# Design review: a nanobody against ferric uptake regulation protein

The target is ferric uptake regulation protein from Bacillota.

Target sequence: MSISKEKFKEMLKEKGLKVTNQRLLVLEVLADHRDRHMTAEDIYDLVKEDYPEIGLATIYRTVQLLLEMQLVDRINLDDGCVRYEIGEFFDGEERHHHHHHLICKTCGKVLPFKDDLLDELERHIEDATGFHVLDHELKFYGQCKECLERQNSTEKHVEV

Starting nanobody, numbered sequentially rather than by an antibody scheme: EVQLVESGGGVVQPGGSLRLSCAASGFDFEDYGMSWVRQAPGKGPEWVSYISLFGLLTRYADSVKGRFTISRDNSKNTLYLQMNSLRPEDTALYYCAKPIGPGGYESFDLSSQGTLVTVSS

A model of the two together, with the target as the first chain:
Amino acid sequence: MSISKEKFKEMLKEKGLKVTNQRLLVLEVLADHRDRHMTAEDIYDLVKEDYPEIGLATIYRTVQLLLEMQLVDRINLDDGCVRYEIGEFFDGEERHHHHHHLICKTCGKVLPFKDDLLDELERHIEDATGFHVLDHELKFYGQCKECLERQNSTEKHVEV
Amino acid sequence: EVQLVESGGGVVQPGGSLRLSCAASGFDFEDYGMSWVRQAPGKGPEWVSYISLFGLLTRYADSVKGRFTISRDNSKNTLYLQMNSLRPEDTALYYCAKPIGPGGYESFDLSSQGTLVTVSS
């Protein structure tokens, strides 16, 4: 699904939020870095060069507001840092707002993963035991496609 | 298949200006931040500039800051680099690039032909 500035504006309006530059900036940063999960301080470091008037406290408040409105999601990688990602409905999701995460041990990329097999497992658990599953959380560690291809390739790459 | 086609290079005198264009196809251009990278004769690639997917954030290498302006038009799938006050050290083959890795400019696939900029008297 394409990500557009107009869609972000529509989503803010649908949630009853005023369209402001700082809200659009936070959403753009998270969308531009959707393969990476960022702390509020990471977001601040990216925006302060172009918009020095925006302080870290403003970034924190903006992220918290967007999180409350389910436009962004929070992720815990068990490293003591709170990180954020763009909300799943920007990917065309209509379901619950939790994701399974695939973590690349080589580059650190964190990828969302959704699979109907887990829904089938929950149904099986309910059928077999009577336990009603309310939620689950899965993290998988491995290598992303790009790192595997780089490992098996002699293609030219530019490092900055 | 990703295709990036650069144009607008040429020969110009010091202090002159050029505007580079990059036509993008084979991917959803508006979903990615984009960069300009240059390679001077006998040197390795050097990152020049970056623009976020809506253009709200821009970045420049110190060597070009204040002289170059990156922009994009997502409706035309086109990336631009306005180069002003050109210097002989700006002579290079210029590439536009889509990032390969997560966030920032850590690696690029330079499979395009680039556009040559020569600044000489």
């Amino acid at each position: 699904m394409s990500i557009s500035k107009e869609k972000f504006k529509e989503m803010l309006k649908e949630k009853g939020l005023k369209v402001t530059n700082q809200r659009l900036l936070v959403l753009e940063v998270l969308a531009d870095h959707r393969d990476r999960h960022m702390t509020a301080e990471d977001i601040y470091d990216l925006v302060k060069e172009d918009y020095p008037e925006i302080g870290l406290a403003t970034i924190y408040r903006t992220v918290q507001l967007l999180l409350e409105m389910q436009l962004v999601d929070r992720i815990n990688l068990d490293d003591g840092c709170v990180r954020y990602e763009i909300g799943e409905f920007f990917d065309g999701e209509e379901r619950h707002h939790h994701h399974h995460h695939l973590i690349c041990k080589t580059c650190g990329k964190v990828l969302p993963f959704k699979d109907d097999l887990l829904d089938e497992l929950e149904r099986h658990i309910e059928d077999a035991t009577g336990f009603h599953v309310l939620d689950h959380e899965l993290k998988f560690y491995g290598q992303c496609k790009e790192c595997l291809e780089r490992q098996n390739s002699t293609e030219k790459h530019v490092e900055v | 298949e990703v295709q990036l086609v650069e144009s607008g290079g040429g020969v110009v005198q010091p202090g002159g200006s050029l505007r580079l264009s990059c036509a993008a196809s084979g991917f959803d251009f508006e979903d990615y931040g984009m960069s300009w990278v240059r390679q001077a004769p006998g040197k390795g690639p050097e990152w020049v500039s970056y623009i976020s997917l809506f253009g709200l954030l821009t970045r420049y290498a110190d060597s070009v800051k204040g002289r170059f302006t990156i922009s994009r038009d997502n409706s035309k799938n086109t990336l631009y680099l306005q180069m002003n006050s050109l210097r002989p050290e700006d002579t290079a083959l210029y590439y536009c690039a889509k990032p390969i890795g997560p966030g920032g400019y850590e690696s690029f696939d330079l499979s395009s032909q680039g556009t040559l900029v020569t600044v000489s008297s």

Every structure and outcome below is a computed prediction, and none has been checked at the bench.

## Design 1: G103->D

The edit G103->D makes the nanobody a poorer predicted binder, so the starting sequence remains the baseline. Binder G103 only brushes target H33, and with aspartate there the binder can no longer be placed reliably. Any explanation is therefore tentative. The new negative charge may be unwelcome near target D32 and D35, or the binder loop may need the small size and backbone freedom of glycine.

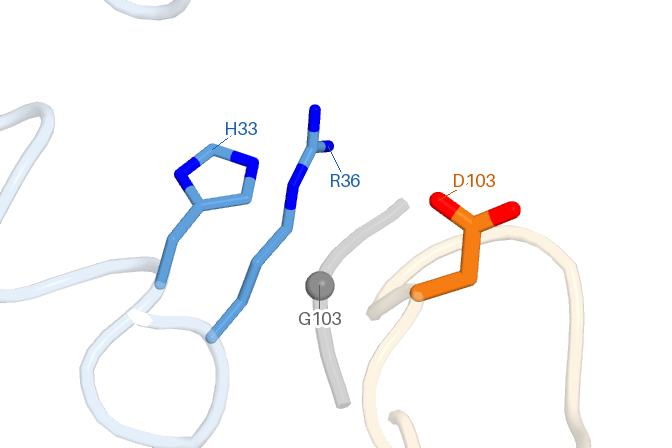
Binder edit G103->D, with the old residue in gray, the new side chain in orange, and target H33 and R36 in blue. Here and below, any dashes link polar atoms that lie close in one sampled model; the text goes by what most predictions agree on, which may be fewer bonds.

## Design 2: F108->D

With F108->D, the modelled interaction gets weaker and the edit is dropped. In the baseline, binder F108 lies against V158 and V160 in the target's C-terminal tail, and its backbone hydrogen-bonds to that of V158. The variant has no dependable pose to compare. Aspartate is a poor chemical match for valine side chains, although removing the aromatic ring could also unsettle the binder's own loop.

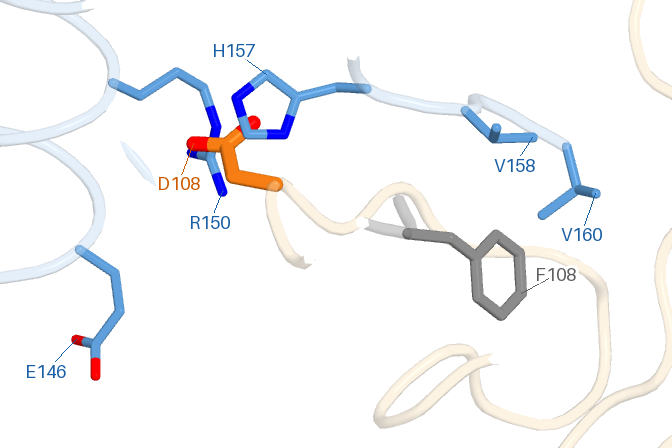
Binder edit F108->D, laid onto the earlier design's pose, with target E146, R150, H157, V158 and V160.

## Design 3: E106->R

E106->R leaves predicted binding essentially unchanged, and the baseline stands. Binder E106 grazes target V158, E159 and V160. Arginine rests against V160 and forms a backbone-to-backbone hydrogen bond with it, while binder F108 loses its contact with that same valine. The gain and the loss may cancel, and reversing the charge produces no salt bridge to target E159.

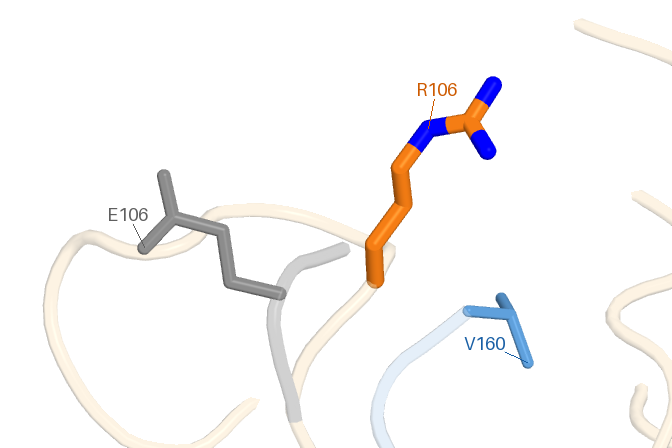
Binder edit E106->R beside target V160.

## Design 4: G104->Y

After G104->Y, the modelled interaction is about as strong as before, so glycine stays. Binder G104 has only a marginal contact with target H33, whereas tyrosine reaches target L46. Elsewhere, the backbone of binder L53 gains a hydrogen bond to target E28, but binder P45 and F108 lose their packing against target V158, and binder W47 loses target V160. Either the new contacts compensate for those with the tail, or neither set contributes much.

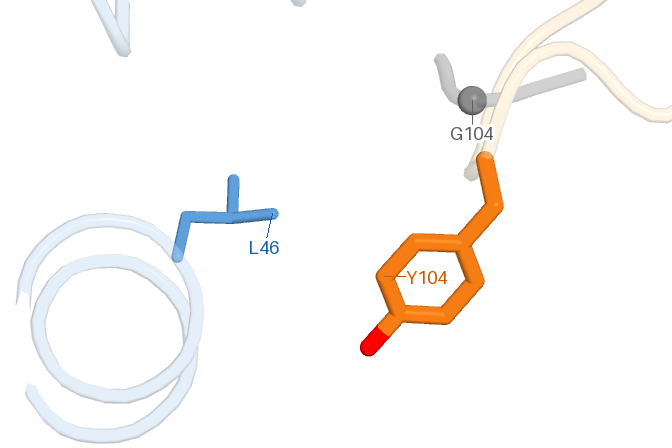
Binder edit G104->Y with target L46.

## Design 5: I100->P

The design carrying I100->P is neither a better nor a poorer predicted binder, and it is not kept. A glancing contact between isoleucine and target H157 gives way to an equally faint one between proline and target D35. Once again, binder P45 and F108 stop packing against target V158, and binder W47 against target V160. This time little replaces them, which suggests that packing against the tail is worth little.

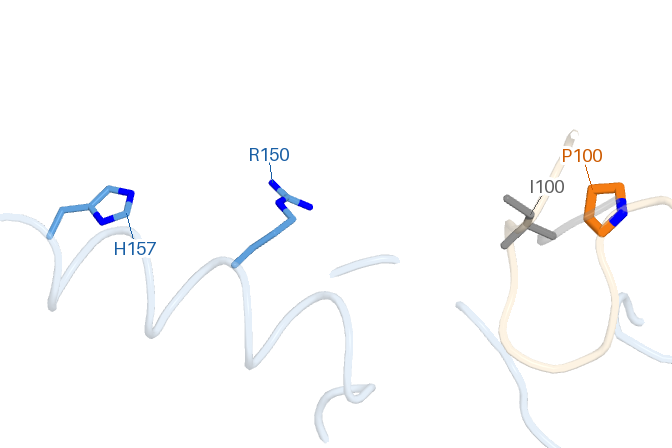
Binder edit I100->P with target R150 and H157.

## Design 6: F108->E

F108->E reduces predicted binding, leaving the baseline as it is. Phenylalanine offers target V158 and V160 a nonpolar surface, while the glutamate variant, like the aspartate one, settles into no clear binding arrangement. A longer acidic side chain is thus no remedy. Since other designs shed tail packing at no evident cost, the trouble may lie in the added charge or in the ring's role within the nanobody.

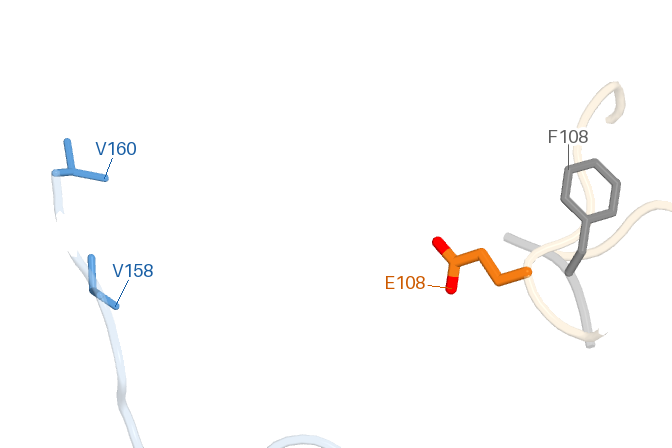
Binder edit F108->E with target V158 and V160.

## Design 7: S52->T

With S52->T, predicted binding is improved, and this design becomes the baseline. Binder S52 hydrogen-bonds to target E28 and sits against it. Threonine keeps both interactions and also packs against target D32, one helical turn along. Its extra methyl group plausibly fills space beside the helix while the hydroxyl continues to serve the carboxylate.

The surroundings adjust too. Binder D31 now meets target S2, the backbone of binder L53 hydrogen-bonds to target D32, and binder L57 trades target Y51 for V29. Binder P45 and W47 release the tail. The benefit may therefore come from a closer fit of the whole loop as well as from the methyl itself.

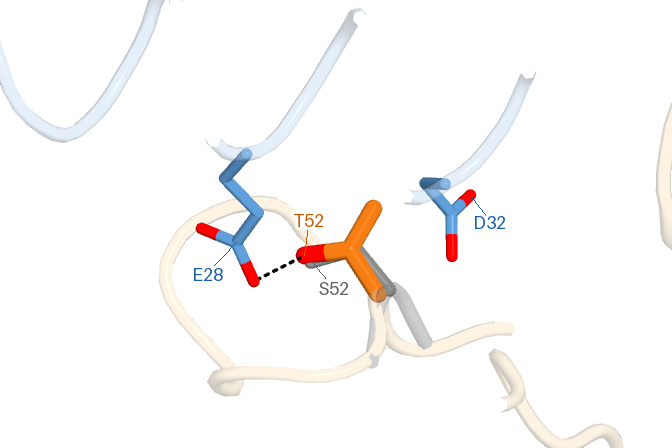
Binder edit S52->T with target E28 and D32.

## Design 8: G101->S

Adding G101->S makes the modelled interaction stronger, and the new baseline carries both T52 and S101. Neither glycine nor serine makes a lasting contact with the target here, so the contacts do not explain the gain. Serine allows fewer backbone conformations than glycine and might steady the binder loop, but that is conjecture.

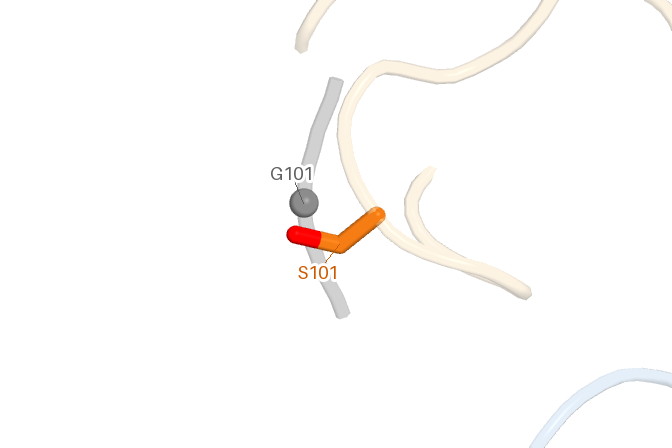
Binder edit G101->S, with no target residue near enough to be drawn.

## Design 9: P102->E

P102->E gives a far poorer predicted binder and is discarded. Binder P102 nestles against R34 and D35 in a target loop. Glutamate packs against target D35 and R36, hydrogen-bonds to the backbone of R36, and uses its own backbone to bond to D35. However, it also brings its negative charge close to that of D35. Repulsion, perhaps compounded by the loss of proline's rigidity, appears to outweigh the added hydrogen bonds.

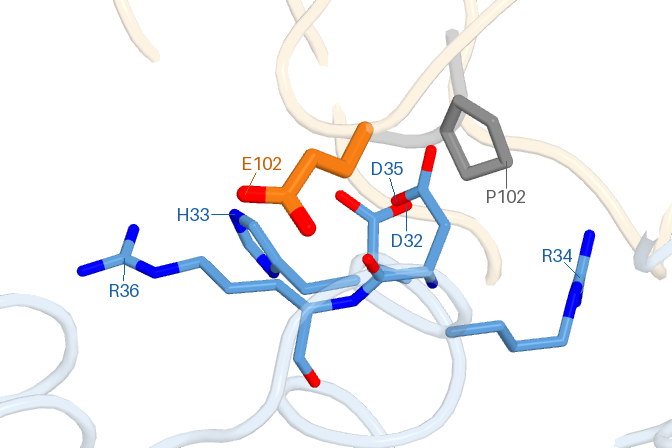
Binder edit P102->E with target D32, H33, R34, D35 and R36.

## Design 10: G55->D

With G55->D, predicted binding is reduced, and the baseline keeps its glycine. The backbone hydrogen bond from this position to target E28 survives. Aspartate adds a salt bridge to target K5, and binder L56 gains contact with that lysine as well, so the contacts alone do not account for the decline. Possibly the binder's turn needs a shape that glycine adopts more easily, or an acid near target E28 costs more than the salt bridge returns.

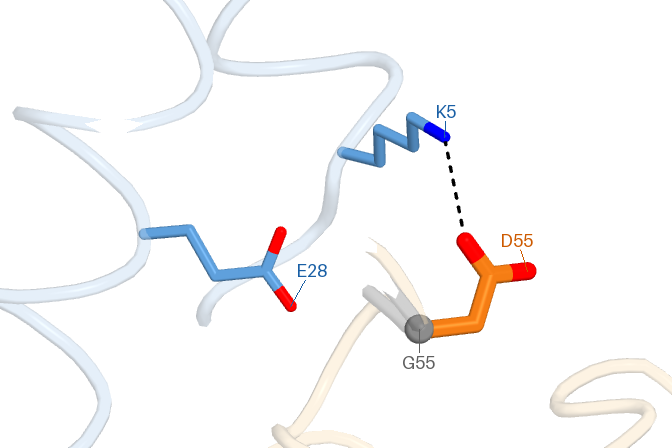
Binder edit G55->D with target K5 and E28.

## Design 11: F54->N

The edit F54->N makes the modelled interaction much weaker and is not carried forward. Binder F54 sits among target I3, S4, K5, F8 and E28, where the N-terminal segment meets the helix bearing E28, and its backbone hydrogen-bonds to that glutamate. With asparagine, the binder's placement becomes uncertain. A small polar amide cannot cover the surface that a phenyl ring does, so the likely cause is the loss of a hydrophobic anchor.

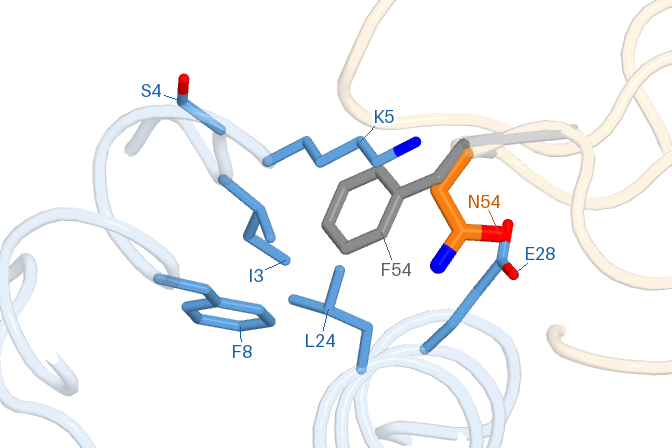
Binder edit F54->N, laid onto the earlier design's pose, with target I3, S4, K5, F8, L24 and E28.

## Design 12: L57->R

Predicted binding is about the same after L57->R, so leucine is retained. Both side chains lie against target L25 and D50, with the hydrocarbon stem of arginine presumably standing in for leucine. No salt bridge forms with D50, despite the opposite charges. Meanwhile, target D32 loses its packing with binder Y50 and its hydrogen bond to the binder L53 backbone, and binder R59 loses its bond to the backbone of target L46. These losses carry no clear net cost.

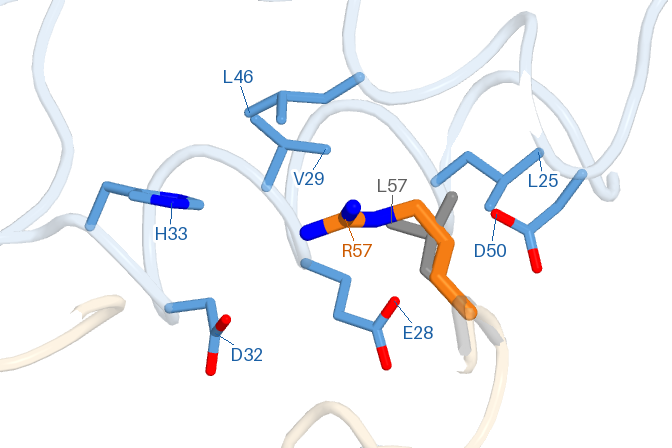
Binder edit L57->R with target L25, E28, V29, D32, H33, L46 and D50.

## Design 13: F54->W

F54->W yields a better predicted binder and joins T52 and S101 in the baseline. Tryptophan preserves the packing against target S4, K5, F8 and E28, along with the backbone hydrogen bond to E28. Its larger ring system also reaches target L24 and L27, and the packing against target I3 is replaced by a hydrogen bond to that residue's backbone, presumably from the indole NH.

Binder Y50 stops packing against target D32, but fuller occupation of the pocket and the new polar contact seem to repay this. Together with the asparagine result, this suggests that the site rewards a large aromatic surface, and that hydrogen-bonding ability alone is insufficient.

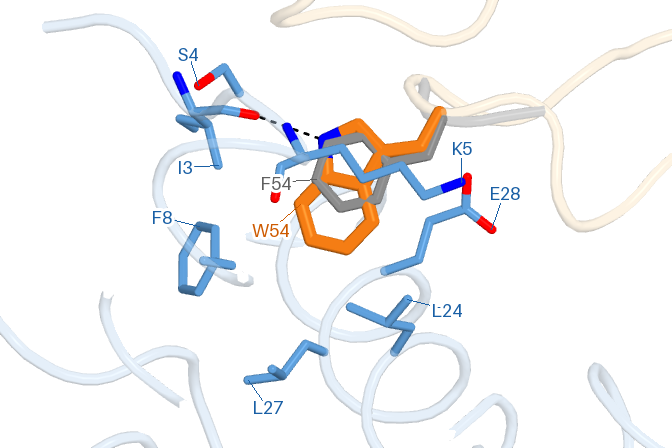
Binder edit F54->W with target I3, S4, K5, F8, L24, L27 and E28.

## Design 14: R59->K

With R59->K, the modelled interaction holds roughly steady and the baseline is unaltered. Lysine reproduces arginine's salt bridges to target E49 and D50 and its hydrogen bond to the backbone of target L46, giving up only the packing against E49. A positive charge on a long, flexible side chain seems to be what this acidic patch responds to, and either residue supplies it.

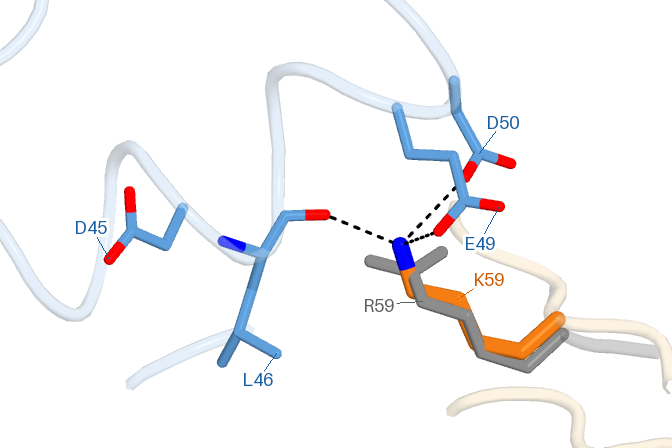
Binder edit R59->K with target D45, L46, E49 and D50.

## Design 15: T58->N

T58->N makes no appreciable difference to predicted binding, and threonine remains. Binder T58 hydrogen-bonds to target D50 through both its backbone and its side chain, while asparagine keeps only the backbone bond. The hydroxyl's bond apparently adds little, perhaps because water can readily take its place.

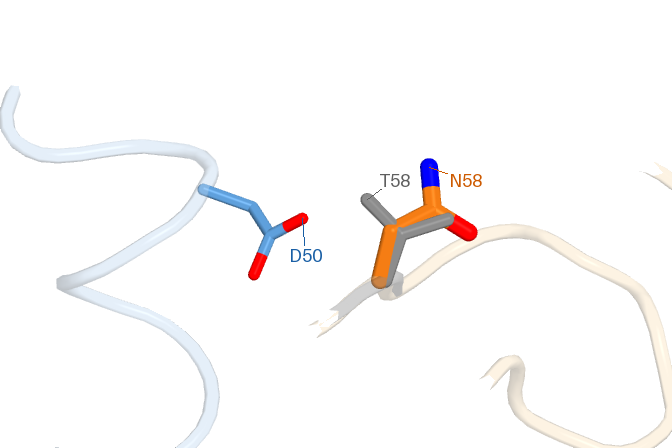
Binder edit T58->N with target D50.

## The resulting nanobody

The best overall is design 13, which carries S52->T, G101->S and F54->W. It is a far better predicted binder than the starting nanobody, and its interface is modelled with confidence.

Final sequence: EVQLVESGGGVVQPGGSLRLSCAASGFDFEDYGMSWVRQAPGKGPEWVSYITLWGLLTRYADSVKGRFTISRDNSKNTLYLQMNSLRPEDTALYYCAKPISPGGYESFDLSSQGTLVTVSS

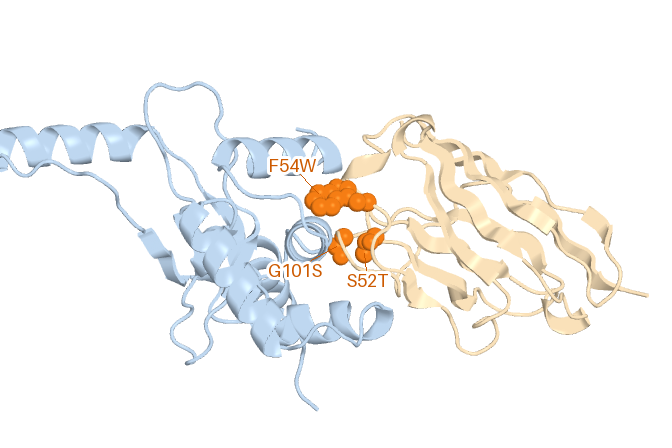
The whole final complex, with the target in pale blue, the binder in pale orange, and the side chains changed by S52->T, G101->S and F54->W as orange spheres.

## What this target wants from a binder

The predictions favor an interface carried by binder positions 50 to 59, set against the target helix that bears E28 and D32. Position 54 calls for a large aromatic side chain in the pocket formed by the target's N-terminal residues with L24, L27 and E28. Tryptophan does best of those tried, and asparagine does far worse than phenylalanine. At position 52, threonine is preferred to serine, offering a hydroxyl to target E28 and extra packing to D32. Binder L53, L56 and L57 supply the surrounding nonpolar contact, with arginine tolerated at 57, and glycine is favored over aspartate at 55.

Polar contacts flank this core. Arginine and lysine serve about equally at binder position 59 opposite target E49 and D50, and either threonine or asparagine at 58 keeps the backbone bond to D50. Binder E30 and D31 engage the target's N-terminus, while binder G33, Y50 and G103 hydrogen-bond to target D32. Of these, only G103 is probed by an edit. Serine is favored over glycine at binder position 101, probably for an indirect reason.

The clearest thing to avoid is a new acidic side chain at binder position 55, 102, 103 or 108. Each reduces predicted binding, and the loss is large at 102, beside target D35. Contacts with the target's C-terminal tail look dispensable and are absent from the final interface, although the predictions still favor phenylalanine over either acid at binder position 108.